The target is a GTP-binding protein from the TACK group of archaea, or possibly one domain of it. Its site is a patch of strands and loops, addressed here by a 76-residue minibinder.

Target sequence: MLWKKEKPNFPEVEFDGERYYVVSIKDLANLDGYKVKFKGVVEDKPEVIYYAAGWAWSISSRIIEEDHGHMTVFRISGYEVRFKGVALVRKGEKVVIYGKIKDGCVEARVIEGQYAIFKS

Starting binder: EKAKKKAKKRRKQLRFLKEFVEEFVEDVGQEKELEKLLKIFDEFRKKGQDLSDLMEIVEQVFSFVSGTEVEFKDFQ

Predicted starting complex, target first:
């Protein structure tokens, strides 16, 4: 389609059946909506937040909210990284992030730390 | 010698696992499950056995409590 945006020109890798563009931090600003893999350093102590998932559930039944989760939030080079789950990485740790850029934030699905890999 | 290198690697693994469990408790809670892990941890330490089973147990408890899959990387 002639009006369709050109695909980014970056190498790609596959992880768990998903494809990610291998990029650097400086490239993230132009990749909103894309899945990316990049390296960075955790800037601040990650915050683990108890997240009430659901609104869910609703009003029409007696289903109680059964599925509450955690979210881990930290920053890399000014970008907020949000990981649905618990990622026990530390300030100053070098990490590899697999995630999607959305609204200037990184929705991380995999965080590979120096000693452990966390998957949402 | 190889025995010293193996013992150093084991001490490094034990220190990492202890710190990981402590940080997990600090951030997530669930002290009863983690107390069981610490007791098993001490038994492995005293007996000098391979820590692969302990690491797997920690991964399973972490997944159950946090809902997040964790895979520990090889230690060096």
């Amino acid at each position: 389609m002639l009006w369709k945006k050109e695909k980014p020109n970056f190498p790609e890798v596959e992880f768990d059946g998903e494809r990610y563009y291998v990029v650097s931090i400086k490239d993230l600003a132009n990749l909103d909506g894309y899945k990316v893999k990049f390296k960075g350093v955790v800037e601040d102590k990650p915050e683990v937040i108890y997240y009430a998932a659901g609104w869910a559930w609703s009003i029409s039944s007696r289903i109680i909210e059964e599925d509450h989760g955690h979210m881990t939030v930290f920053r890399i080079s000014g970008y907020e990284v949000r990981f649905k789950g618990v990622a026990l990485v530390r300030k100053g740790e070098k990490v590899v992030i697999y995630g999607k850029i959305k609204d200037g934030c990184v929705e991380a699905r995999v965080i590979e730390g120096q000693y452990a890999i966390f998957k949402s | 010698e190889k025995a010293k290198k193996k013992a150093k690697k084991r001490r490094k693994q034990l220190r990492f696992l202890k710190e990981f469990v402590e940080e997990f408790v600090e951030d997530v809670g669930q002290e009863k499950e983690l107390e069981k892990l610490l007791k098993i941890f001490d038994e492995f330490r005293k007996k000098g056995q391979d820590l692969s089973d302990l690491m797997e147990i920690v991964e399973q408890v972490f997944s159950f409590v946090s809902g997040t899959e964790v895979e520990f990387k090889d230690f060096q």

Binder helices 1 and 3 lie against target V86 and L88, while binder strand 1 pairs with target I117 and K119. All structures and binding effects here are model predictions, and experiments might show otherwise.

Each mutant is compared with the reference, the best design so far, which stays in place unless a mutant beats it. Residues belong to the binder unless marked as the target's.

## Mutant 1

Would E69V+E71K be a step backward for this binder?

Prediction: No, a step forward, and this becomes the reference. Both strand positions keep their backbone hydrogen bonds, to target K119 and I117 respectively, though V69 no longer leans on target K119. The contacts do not explain the gain; valine's preference for strands may contribute.

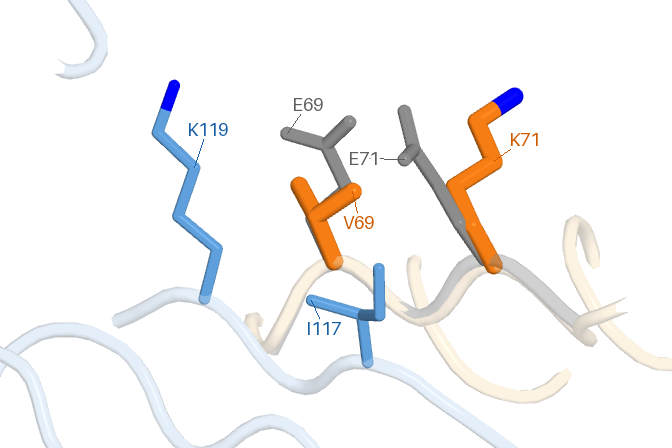
E69V+E71K beside target I117 and K119, with old side chains gray, new ones orange and target residues blue. These views use one predicted model apiece and draw its polar contacts as dashes; the description keeps to bonds found in a majority of the models.

## Mutant 2

True or false: is T68R+F72K predicted to bind less tightly than the reference?

Prediction: True, far less tightly, and the model cannot place it reliably. Loop residue T68 touched target F83 and F118 and hydrogen-bonded to the target V86 backbone; strand residue F72 covered target A116. Long, charged side chains probably suit these nonpolar surroundings poorly.

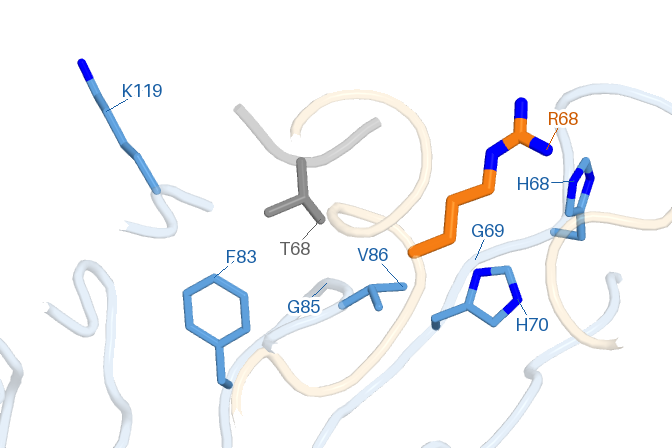
T68R, laid onto the reference pose, near target H70, F83 and V86.

## Mutant 3

How would you characterise the binding outcome of E19K+F62R?

Prediction: Severely impaired binding, with no dependable pose. E19 in helix 1 only grazed target R90, but F62 in helix 3 covered target V86, L88 and F118. Arginine would put charge on that hydrophobic patch, and lysine may repel target R90.

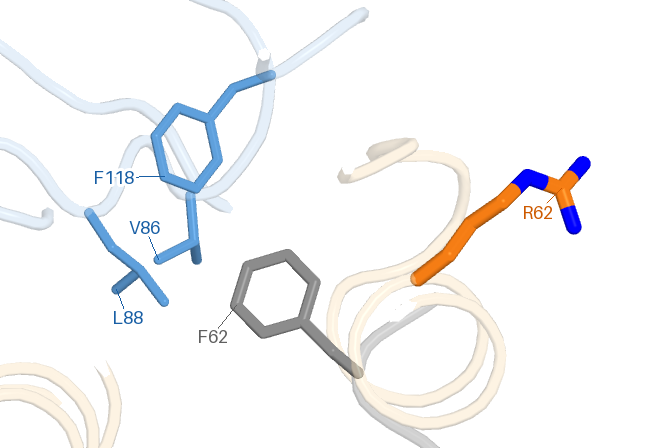
F62R with target V86, L88 and F118.

## Mutant 4

Any binding benefit from E23D+F62V+K71E?

Prediction: None; it is a major liability. Shortening E23 in helix 1 breaks its salt bridge with target R90, and V62 loses hold of the hydrophobic patch. E71 gains a salt bridge with target K119, apparently too little to compensate.

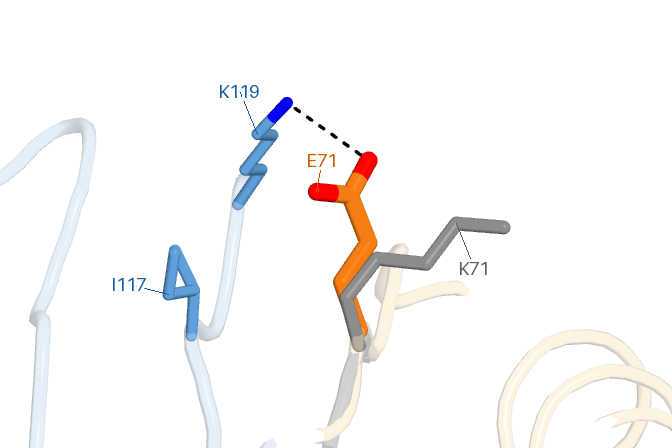
K71E with target I117 and K119.

## Mutant 5

Would V70E+K73H set this binder back?

Prediction: Yes, binding worsens sharply, and the pose becomes uncertain. Strand residue V70 rested on target F118, an unlikely home for a carboxylate. Loop residue K73 made a salt bridge with target E112 and hydrogen bonds to the target G113 and Y115 backbones. Shorter, mostly neutral histidine probably cannot maintain that network.

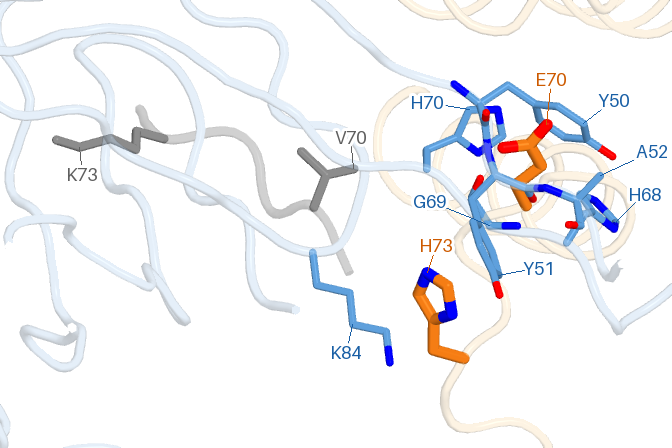
V70E+K73H, laid onto the reference pose, with target Y50, Y51, H70 and K84.

## Mutant 6

True or false: is D27I+F62Y expected to bind less tightly than the reference?

Prediction: False; it binds more tightly and becomes the reference. Y62 keeps the ring contacts with target V86, L88 and F118 and adds a hydrogen bond to the target V86 backbone. In helix 1, I27 meets target V48 as aspartate did, but with a nonpolar side chain. Either could help, although V28 loses contact with target V86.

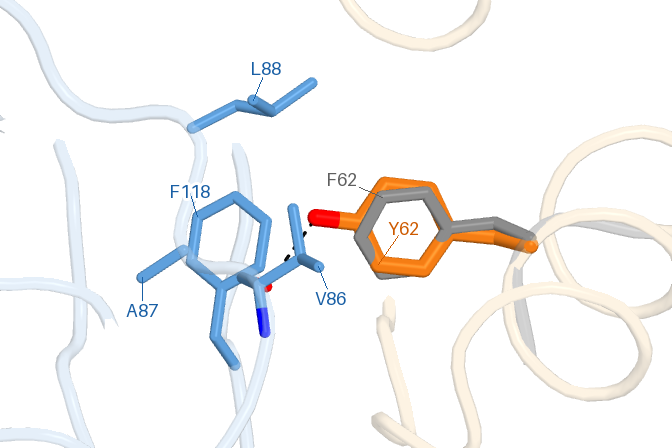
F62Y with target V86, A87, L88 and F118.

## Mutant 7

What is the binding outcome of Y62F+K71P+F75L?

Prediction: Greatly impaired binding, without a trustworthy pose. K71 paired with target I117 through its backbone, and proline, lacking an amide hydrogen, likely disrupts that pairing. The mutant also removes the Y62 hydroxyl and the F75 loop ring that lay on target Y115.

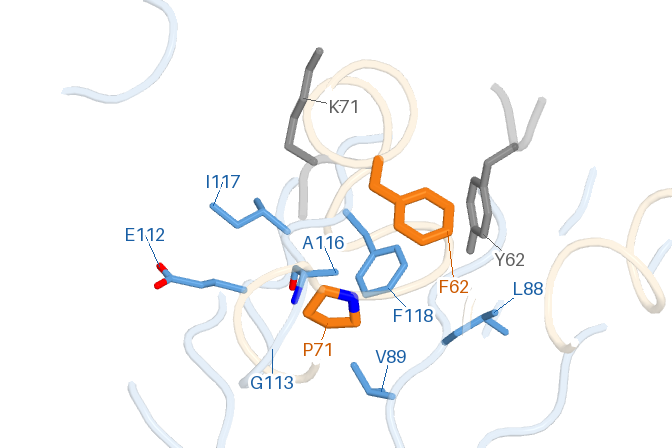
Y62F+K71P, laid onto the reference pose, with target L88, I117 and F118.

## Mutant 8

Does E23L+V28S bring any binding benefit?

Prediction: No, it does considerable harm. L23 still touches target L88 but cannot form a salt bridge with target R90, which E19 takes up instead. S28 loses valine's faint contact with target H70. These modest shifts do not readily explain so large a drop.

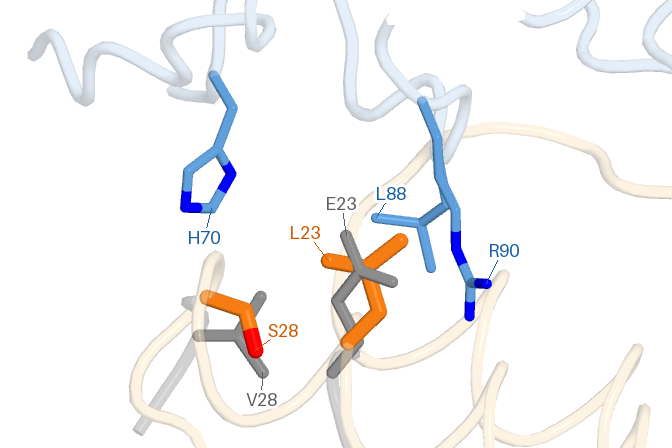
E23L+V28S with target H70, L88 and R90.

## Mutant 9

Would I27G+Y62F+T68Y be a step backward?

Prediction: Yes, a long one, leaving the placement unclear. Glycine removes the side chain that met target V48 and may loosen helix 1. Y62 and T68 both hydrogen-bonded to the target V86 backbone; phenylalanine has no hydroxyl, and tyrosine may be too bulky for threonine's place.

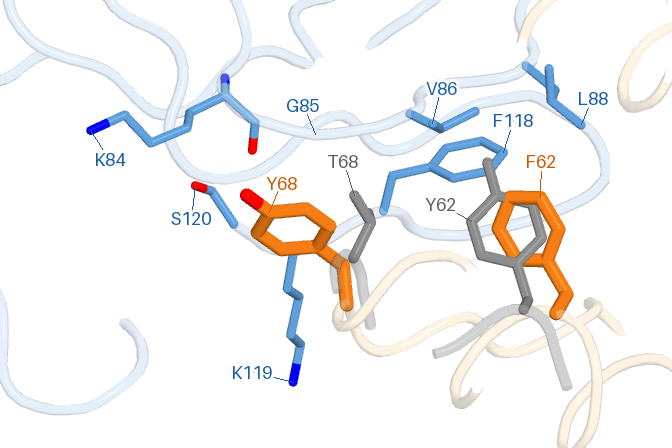
Y62F+T68Y with target G85, V86, L88 and F118.

## Mutant 10

True or false: is E23D+K71L+F72Y predicted to weaken binding?

Prediction: True, by a wide margin. D23 keeps the salt bridge with target R90 but leaves target L88, while L71 preserves the strand pairing. Y72 only brushes target Y115 and A116, and F75 comes off target Y115. The added hydroxyl may unsettle this end of the interface.

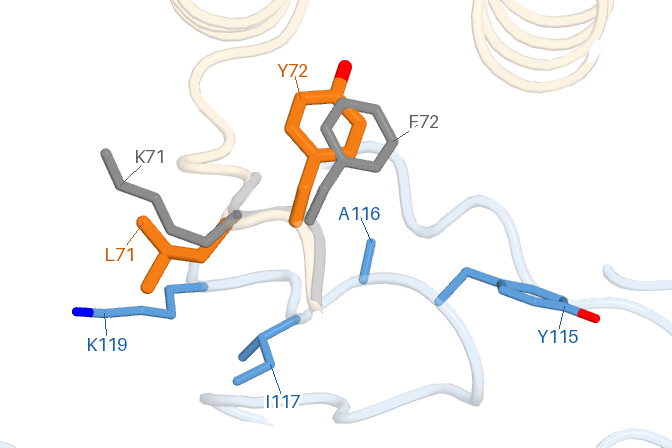
K71L+F72Y with target Y115, A116, I117 and K119.

## Mutant 11

How would you describe binding after E23D+F24H+F72H?

Prediction: Badly impaired, with no reliable pose. E23 and F24 in helix 1 both touched target L88, and F72 covered target A116. A shorter acid and smaller, more polar rings probably cover these hydrophobic spots less well.

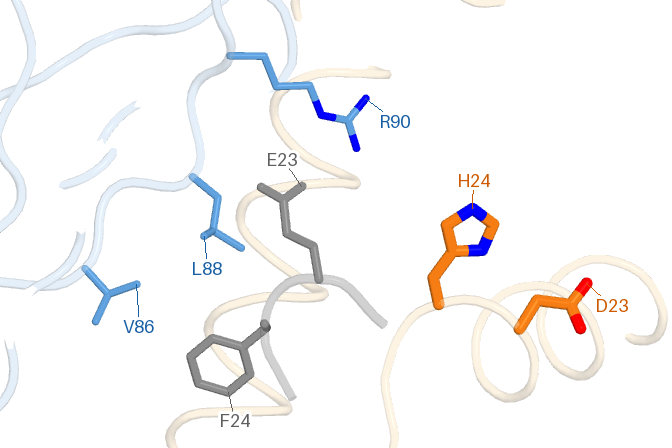
E23D+F24H, laid onto the reference pose, with target V86, L88 and R90.

## Mutant 12

Any binding benefit from S66G+F72Y?

Prediction: None; it is a serious liability, and the binder's position is in doubt. S66 in helix 3 lay against target V86, and glycine removes its side chain. Tyrosine again adds polarity where F72 met target A116, though its share of the loss is unknown.

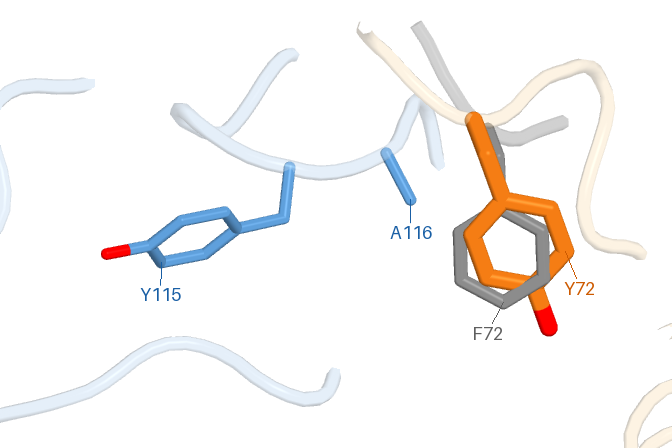
F72Y with target Y115 and A116.

## Mutant 13

Would F16Y+V28S be a step backward for this binder?

Prediction: No, more like standing still, so the reference stays. Y16 in helix 1 keeps target Y115 and also reaches target R90, whose salt bridge passes from E23 to E19. S28 drops the light touch on target H70. Neither that touch nor the E23 salt bridge appears essential.

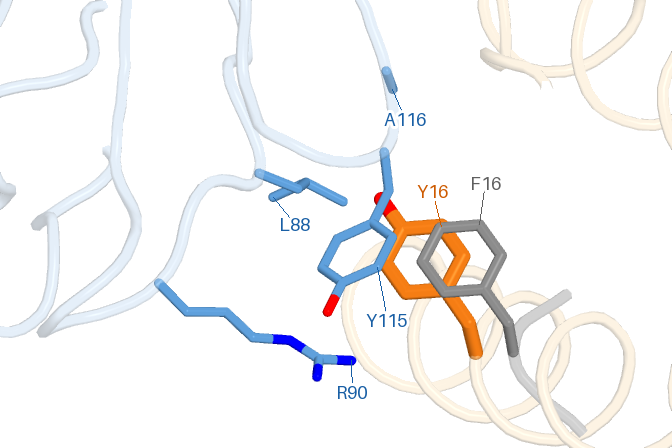
F16Y with target L88, R90, Y115 and A116.

## Mutant 14

True or false: is F24Y+F75K expected to bind less tightly than the reference?

Prediction: True, it binds less tightly. Y24 retains the contact with target L88, but K75 does not settle on target Y115, and S66 leaves target V86. Losing the ring-to-ring contact at position 75 is a plausible cause.

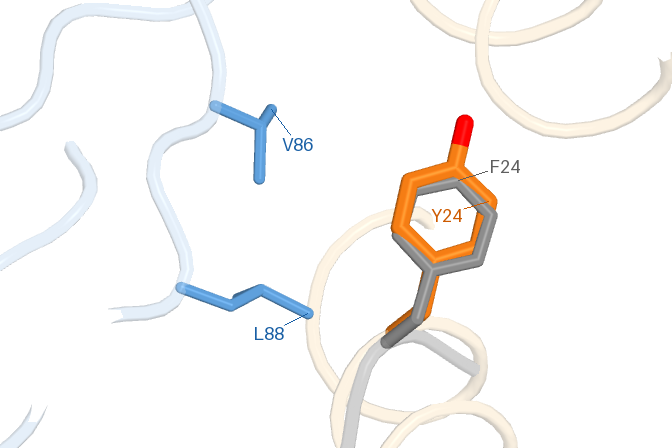
F24Y with target V86 and L88.

## Mutant 15

How would you characterise binding with F20Y+Y62M+V65L?

Prediction: Impaired. Y20 in helix 1 gains a hydrogen bond to the target L88 backbone and trades target F118 for target Y115 and A116. Position 65 in helix 3 has no lasting target contact before or after. M62 loses all of tyrosine's contacts and T68 loses its hydrogen bond, which likely outweighs the gains.

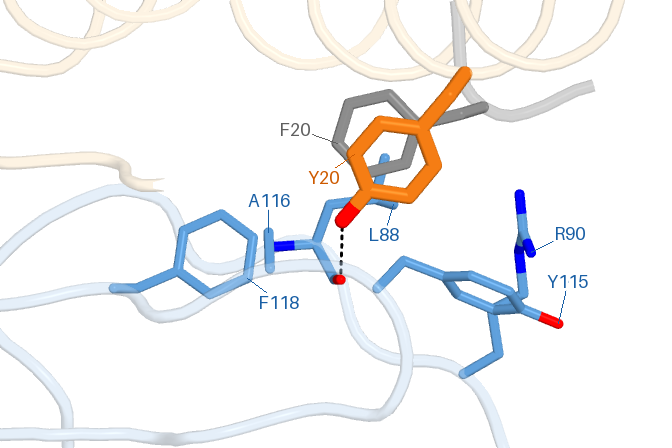
F20Y with target L88, Y115, A116 and F118.

## Mutant 16

Does binding benefit from S66Q+F75T?

Prediction: No, it suffers heavily. Q66 stays on target V86 and adds a hydrogen bond to target H70, but T75 lets go of target Y115. Y62 also leaves target L88 and F118, and T68 leaves target F83. New polar contacts seem a poor trade for this hydrophobic packing.

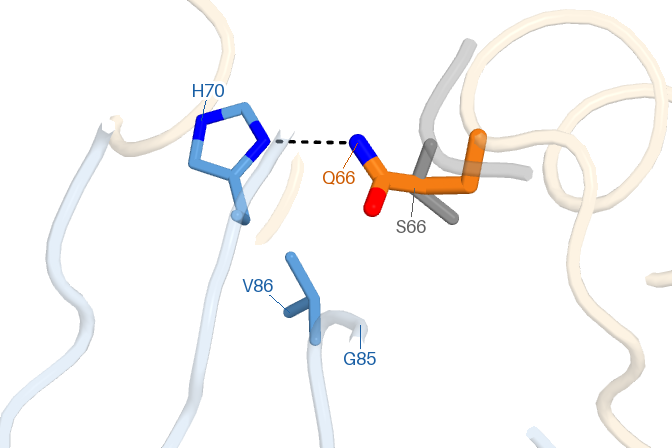
S66Q with target H70, G85 and V86.

## Mutant 17

Would E19A+F20Y+Y62I set the binder back?

Prediction: Yes, binding worsens greatly. A19 gives up a marginal contact with target R90, and Y20 again hydrogen-bonds to the target L88 backbone. I62 fails to engage the patch, while F72 and F75 lose target A116 and Y115. As with valine and methionine, an aliphatic residue at 62 seems no substitute for a ring.

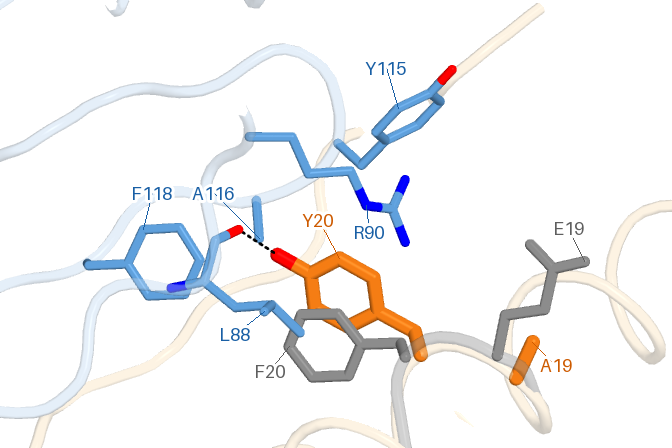
E19A+F20Y with target L88, R90, Y115 and A116.

## Mutant 18

True or false: is E23L+I27L predicted to bind less tightly than the reference?

Prediction: True, much less tightly. The leucines keep the contacts with target L88 and V48, respectively, but the salt bridge with target R90 disappears. Unlike in mutant 13, E19 does not take over. That may matter, though E23L+V28S fared badly even with E19 stepping in.

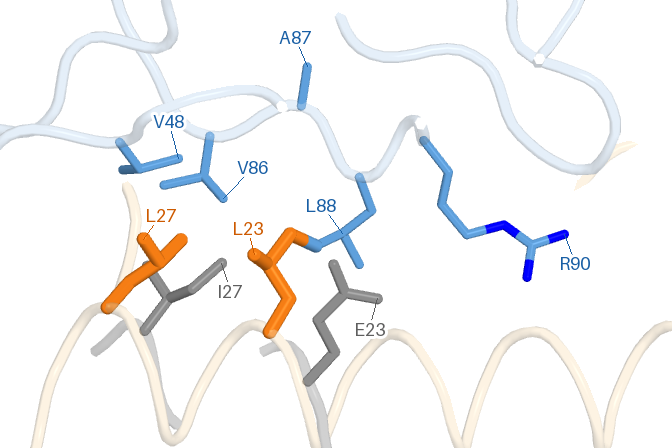
E23L+I27L with target V48, L88 and R90.

## Mutant 19

What is the binding outcome of F16Y+F20V+V58L?

Prediction: Improved binding, making this the reference. Y16 spans target R90 and Y115, and E19 forms a salt bridge with target R90. V20 gives up target F118 and only skims target L88, while position 58 in helix 3 stays clear of the target. The contacts leave the gain largely unexplained; repacking within the binder is one possibility.

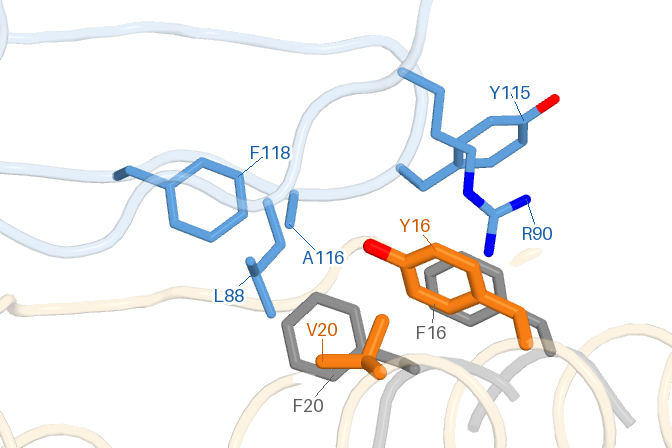
F16Y+F20V with target L88, R90, Y115 and F118.

## What the target wants

The best design is mutant 19, carrying F16Y+F20V+D27I+V58L+F62Y+E69V+E71K. It has a confidently modelled interface and is predicted to bind far better than the starting binder.

Final binder: EKAKKKAKKRRKQLRYLKEVVEEFVEIVGQEKELEKLLKIFDEFRKKGQDLSDLMEILEQVYSFVSGTVVKFKDFQ

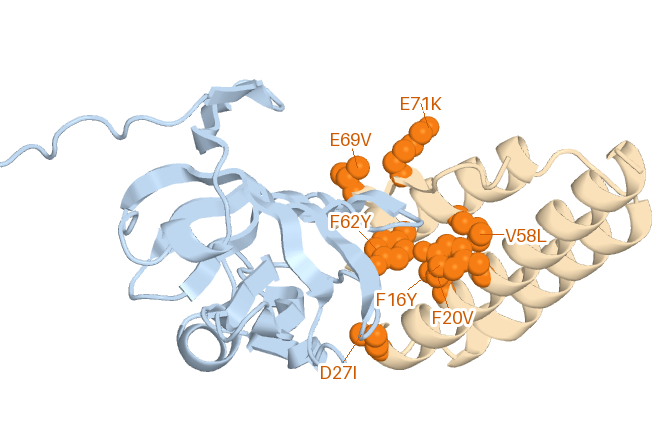
The final complex, with the target pale blue, the binder pale orange and side chains that differ from the start as orange spheres.

The predictions favor an aromatic ring at 62 over target V86, L88 and F118, with tyrosine also bonding to the target V86 backbone, as the small T68 does. They favor an intact strand at 69 to 71, nonpolar V70 against target F118, and K73 reaching target E112. Phenylalanines at 72 and 75 suit target A116 and Y115.

In helix 1, the favored arrangement has an aromatic at 16 on target Y115, isoleucine at 27 on target V48, and glutamates at 19 and 23, one pairing with target R90. Position 20 need not be large.

Because replacements came in groups, individual effects remain inferences. The predictions nevertheless argue against charge on the hydrophobic patch, proline in the paired strand, shortening or neutralising E23, and giving up the rings at 62, 72 or 75.